Side-chain replacements in a minibinder against an ArsR family regulator

The target is an ArsR family transcriptional regulator from Planctomycetia.

Target sequence: MTAAMSQPSEPSDVPGVDACASYLKALADPHRLQIIRALQQGAMSVSDIALLLELEIANASHHLRVLYHAQIVTTHKEGKFVYYDLNPAFLKSKAASSFDFGCCKFDLRNLE

Starting binder sequence: NKYKEELKEILKIIRALEKSGDDDEEAIEDLRKKFRKLIKENYKRARAEGGDEEEEEEEEEEN

All structures and binding outcomes here are computed predictions, not measurements.

1. Q: True or false: with R32K and E57R, the binder is predicted to bind less well than the starting design. A: True. Originally, Arg32 in binder helix 2 hydrogen-bonds to target Gln41 and the Lys94 backbone, while Glu57 in helix 3 grazes target Val82. The variant cannot be placed reliably on the target, and neither replacement can be blamed alone. The starting sequence remains the working design.

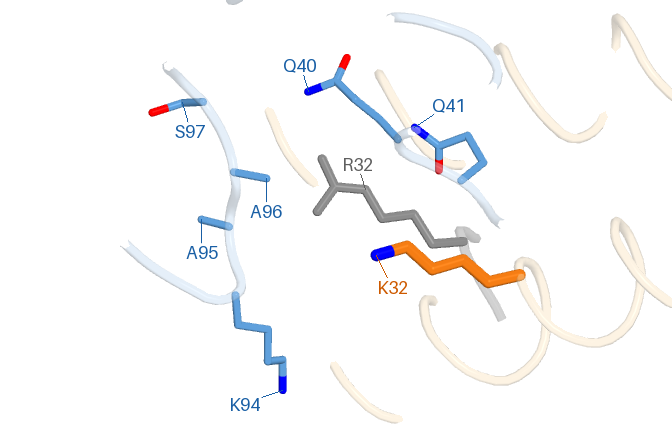
R32K near target Gln41 and Lys94, with the old side chain gray, the new one orange and target residues blue. Here and below, any dashes link polar atoms that lie close in one sampled model; the description keeps to bonds found in a majority of the models.

2. Q: Would the I14H variant be expected to bind more weakly than the working design, or more strongly? A: More weakly, most likely. Ile14 in binder helix 1 rests against target Gln41; with histidine, no dependable binding arrangement emerges. A polar ring may fit this spot less well than an aliphatic side chain, and Ile14 stays.

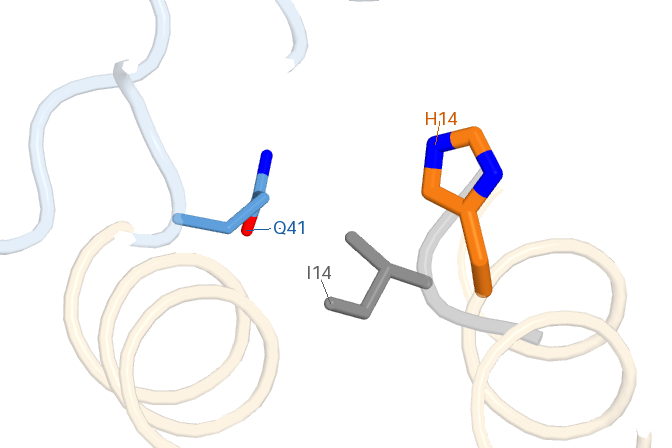
I14H beside target Gln41, with the variant laid onto the earlier design's pose.

3. Q: Would the variant with F35Y and Y43S be expected to bind less well than the working design? A: No, comparable binding is predicted. In binder helix 2, Tyr35 keeps the phenylalanine's contacts with target Gln41 and Met44 and adds Gly42. Ser43 still touches target Phe81, trading a hydrogen bond to the Glu78 backbone for one to Tyr83. These exchanges may balance out, and neither replacement is kept.

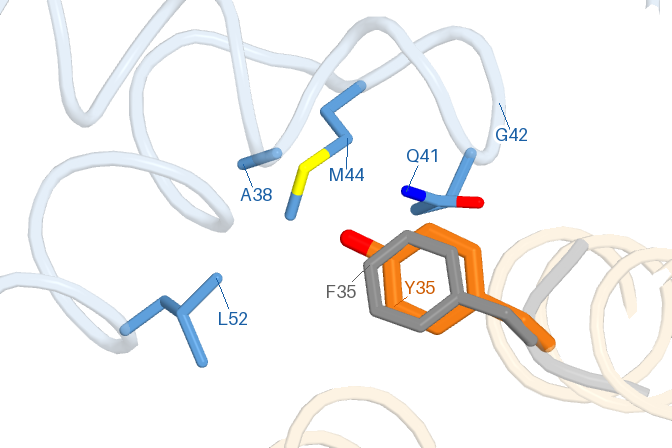
F35Y among target Gln41, Gly42 and Met44.

4. Q: What happens to predicted affinity when A46R is introduced? A: It rises. Neither alanine nor arginine at this helix 2 position makes a steady target contact here. Elsewhere, binder Lys8 gains packing against target Leu52, and binder Lys4 loses packing against target Glu54. The contacts do not readily explain the gain, but A46R joins the working design.

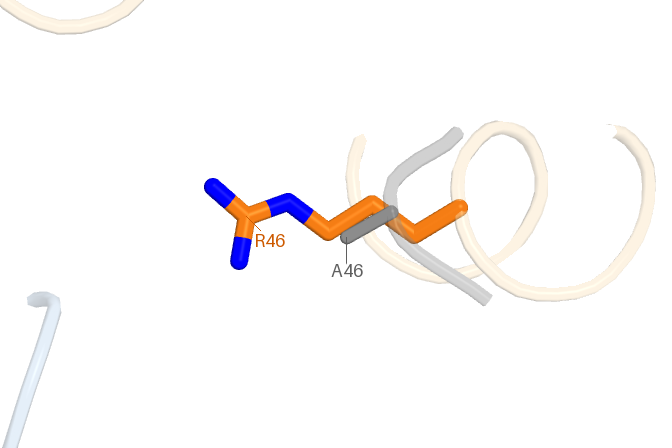
A46R, with no target residue close enough to be drawn.

5. Q: How would you characterise the impact of R15K and R47M on the modelled bound state? A: It is about as stable as before. In binder helix 1, Lys15 still meets target Arg37 without arginine's close approach of like charges, but loses contact with Leu111 and Glu112. In helix 2, Met47 leans on target Phe81, whereas Arg47 only brushed Lys80. Gains and losses may cancel, and neither replacement is kept.

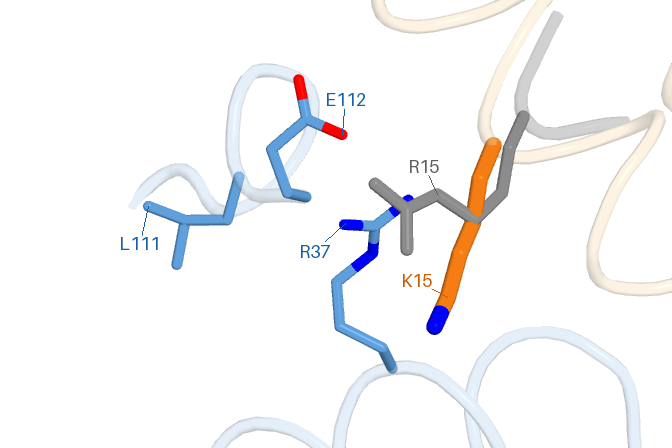
R15K near target Arg37, Leu111 and Glu112.

6. Q: True or false: with E55L and E61I, the binder is expected to bind less well than the working design. A: False; it is predicted to bind about as well. Neither glutamate in binder helix 3 has a steady target partner. Leu55 only skims target Lys80 and Phe81, and Ile61 finds no lasting contact, so the added hydrophobic surface apparently goes largely unused. The working design is unchanged.

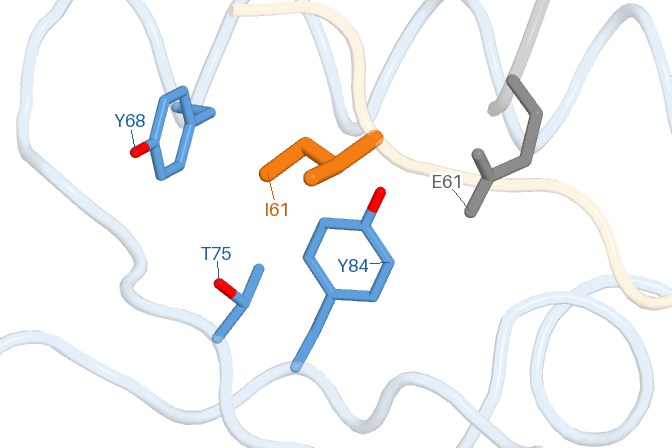
E61I near target Tyr68, Thr75 and Tyr84, with the old binder laid onto the new pose.

7. Q: Would the variant with E59A and E62L be predicted to bind more weakly, or more strongly? A: More strongly, most likely. These helix 3 glutamates had no steady contacts. Now Leu62 lies against target Arg65 and Thr75, and Ala59 lightly touches Lys77 and Val82. Nearby, binder Glu55 gains a hydrogen bond to the target's Ser47 backbone, and binder Glu58 engages target Val46 and Ser61. Less charge and more nonpolar surface may help this very acidic helix settle onto the target. Both replacements are carried forward.

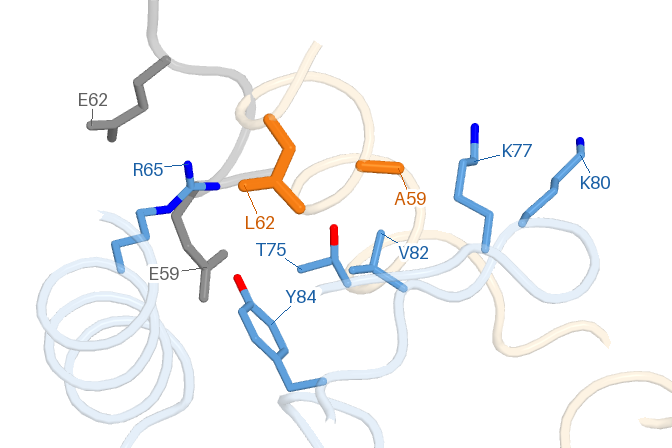
E62L and E59A near target Arg65, Thr75, Lys77 and Val82, with the old binder laid onto the new pose.

8. Q: Would the variant with Y43M and E61R be expected to bind less well than the working design? A: No; it is predicted to bind better. Binder Tyr43 rested on target Phe81, while flexible Met43 reaches both Phe81 and Tyr83, and binder Ile39 also gains contact with Tyr83. In helix 3, Arg61 hydrogen-bonds to target Ser61, although the former salt bridge to Arg65 becomes a pairing of like charges. Better packing may outweigh that cost, but the separate effects are unknown. Both replacements are kept.

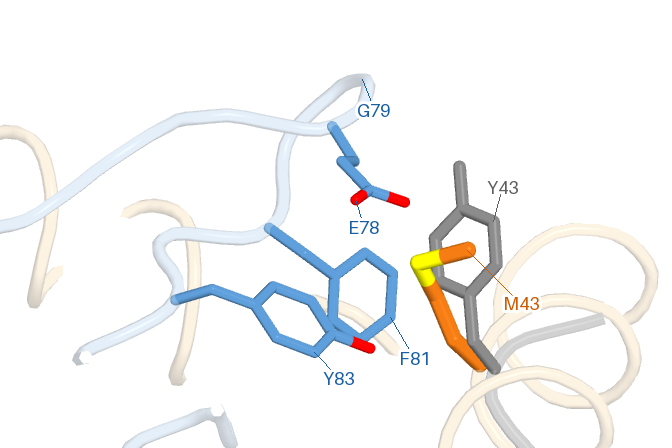
Y43M beside target Glu78, Phe81 and Tyr83.

9. Q: What happens to computed affinity when K19R and N63Q are introduced? A: It holds roughly steady. In binder helix 1, Arg19 preserves lysine's salt bridge to target Glu112, suggesting that either positive residue serves. The binder's terminal residue 63 has no steady contact in either form. Neither replacement is adopted.

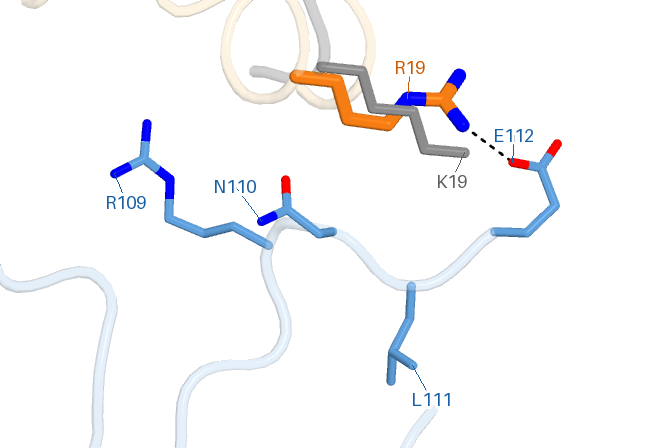
K19R near target Arg109 and Glu112.

10. Q: How would you characterise the impact of D52E on the modelled bound state? A: Its stability is essentially unaltered. Either acid at this helix 3 position sits against target Lys80 and Phe81, so the extra methylene seems to add little. Asp52 stays.

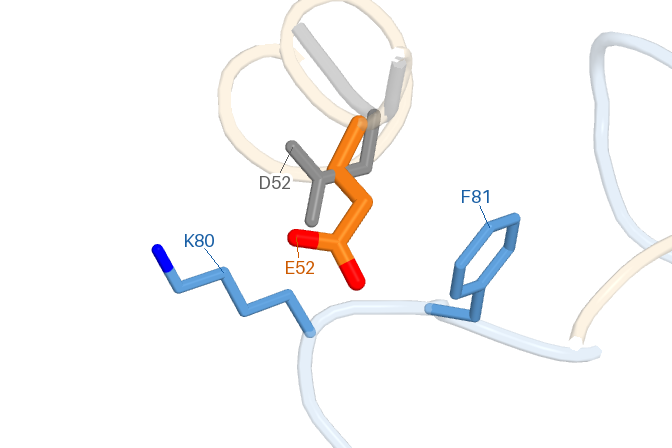
D52E beside target Lys80 and Phe81.

11. Q: True or false: with R46Y, predicted binding falls below that of the working design. A: True, by a large margin. Binder Arg46 by now hydrogen-bonds to target Ser47 and contacts Phe81; tyrosine keeps only the latter. The binder also loses Ile39's packing against target Tyr83, Glu56's salt bridge to target Lys80 and Leu62's packing against target Val82. The rigid ring may unsettle the seating of helices 2 and 3. Arg46 stays.

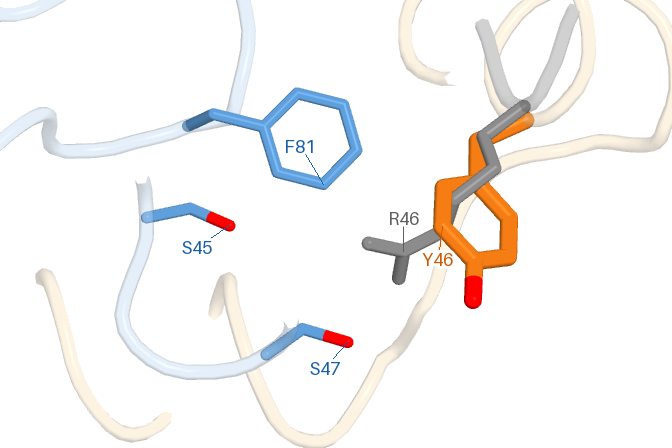
R46Y near target Ser45, Ser47 and Phe81.

12. Q: Would the variant with I39M and E54P be expected to bind more weakly, or more strongly? A: Much more weakly, most likely. In binder helix 2, Met39 keeps contact with target Met44 but exchanges Tyr83 for Asp48. Binder Pro54 touches target Ile57 as glutamate did, yet proline lacks a backbone amide hydrogen and may distort helix 3. Binder Arg46 and Arg61 also lose packing. Either replacement could be responsible, and both are dropped.

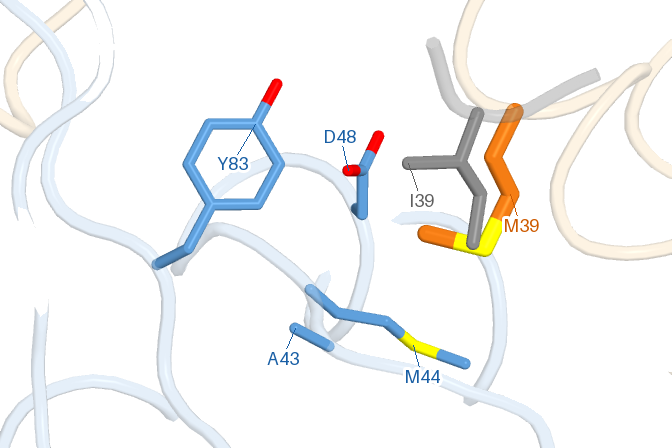
I39M among target Met44, Asp48 and Tyr83.

13. Q: Would the R32I variant be expected to bind less well than the working design? A: Yes, it is predicted to bind far more weakly. Binder Ile32 still touches target Gln41 but cannot supply arginine's hydrogen bond. A new bond from binder Arg36 to that glutamine's backbone apparently fails to compensate. This lone replacement suggests that position 32 needs a long hydrogen-bond donor, so Arg32 stays.

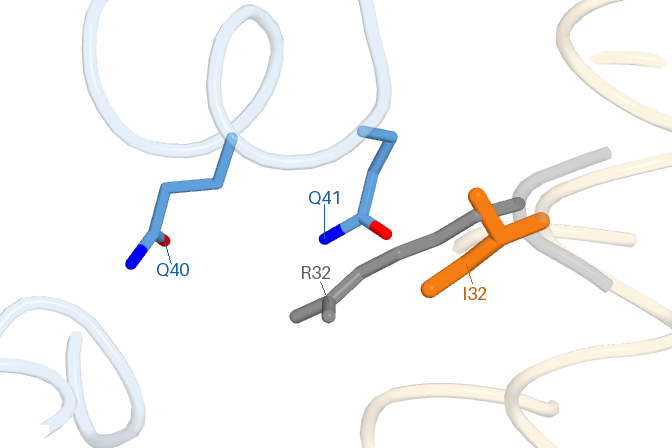
R32I beside target Gln40 and Gln41.

14. Q: What happens to predicted affinity when K19N and R32I are introduced together? A: It falls sharply. Binder Asn19 loses the salt bridge to target Glu112 and only grazes Arg109, while binder Ile32 loses the hydrogen bond to target Gln41 and scarcely reaches it. R32I alone already gives a large predicted loss, so the share due to K19N is unclear. Neither is kept.

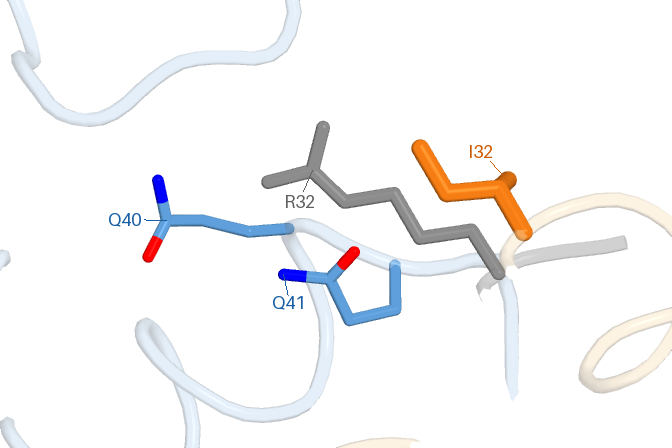
R32I in this variant, with target Gln40 and Gln41.

15. Q: How would you characterise the impact of L11Y and G51D on the modelled bound state? A: It is stabilised. In binder helix 1, Tyr11 retains leucine's contacts with target Gln41 and Leu52 and extends to Ala38. Loop residue Asp51 brushes target Phe81, where glycine had no steady contact. Binder Glu18 and Arg36 gain hydrogen bonds to target Gln41, and binder Arg15 gains one to the target's Arg109 backbone. The larger ring may fill its site better, though neither replacement is tested alone. Both enter the working design.

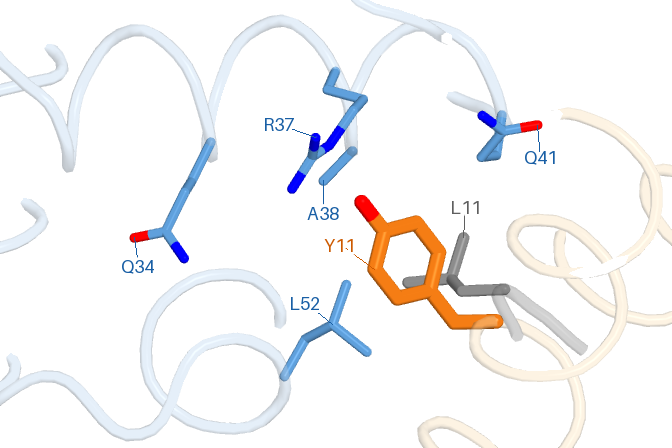
L11Y among target Ala38, Gln41 and Leu52.

16. Q: True or false: with K8M and D52E, the binder is predicted to bind less well than the working design. A: False; predicted binding is about equal. In binder helix 1, Met8 keeps contact with target Leu52 and substitutes packing for lysine's salt bridge to target Glu54. Binder Glu52, like aspartate, pairs with target Lys80 and rests on Phe81. The lost salt bridge seems replaceable, and the working design is unchanged.

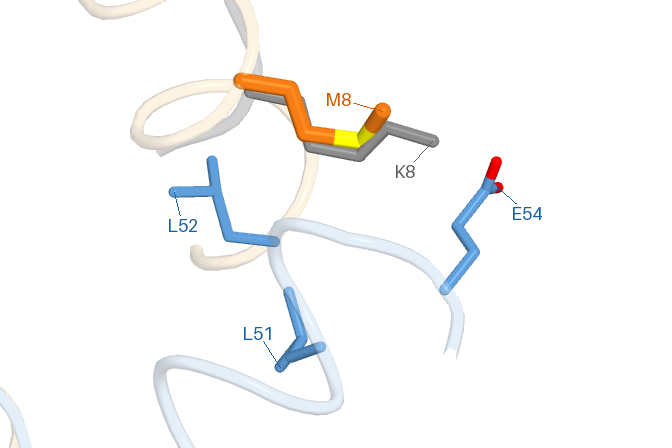
K8M near target Leu51, Leu52 and Glu54.

The best design is variant 15, carrying L11Y, Y43M, A46R, G51D, E59A, E61R and E62L. It is predicted to bind far better than the starting design, with a confidently modelled interface.

Final binder sequence: NKYKEELKEIYKIIRALEKSGDDDEEAIEDLRKKFRKLIKENMKRRRAEGDDEEEEEEAERLN

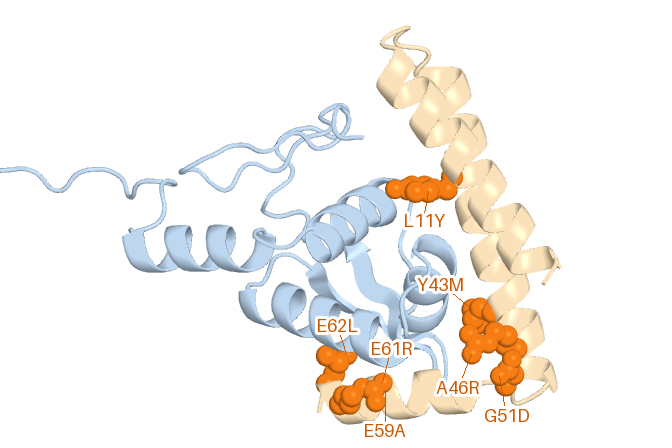
The whole final complex, with the target pale blue, the binder pale orange and side chains that differ from the start as orange spheres.

The predictions favor a binder that surrounds target Gln41, with Tyr11, Ile14 and Phe35 providing packing and Glu18, Arg32 and Arg36 providing hydrogen bonds. The target's Met44, Phe81 and Tyr83 form a patch that suits nonpolar Ile39 and Met43 in binder helix 2, with arginine alongside at position 46.

In binder helix 3, the predictions favor the combination of Ala59 and Leu62, with Arg61 bonding to target Ser61. Acids at binder positions 52 and 56 pair with target Lys80, while those at 54, 55 and 58 hydrogen-bond to target serines. Binder position 19 accepts lysine or arginine opposite target Glu112, and position 52 accepts either acid.

The predictions argue against histidine at binder position 14 and, more strongly, isoleucine at 32 or tyrosine at 46. They also disfavor R32K with E57R and I39M with E54P, although those replacements are judged only as pairs.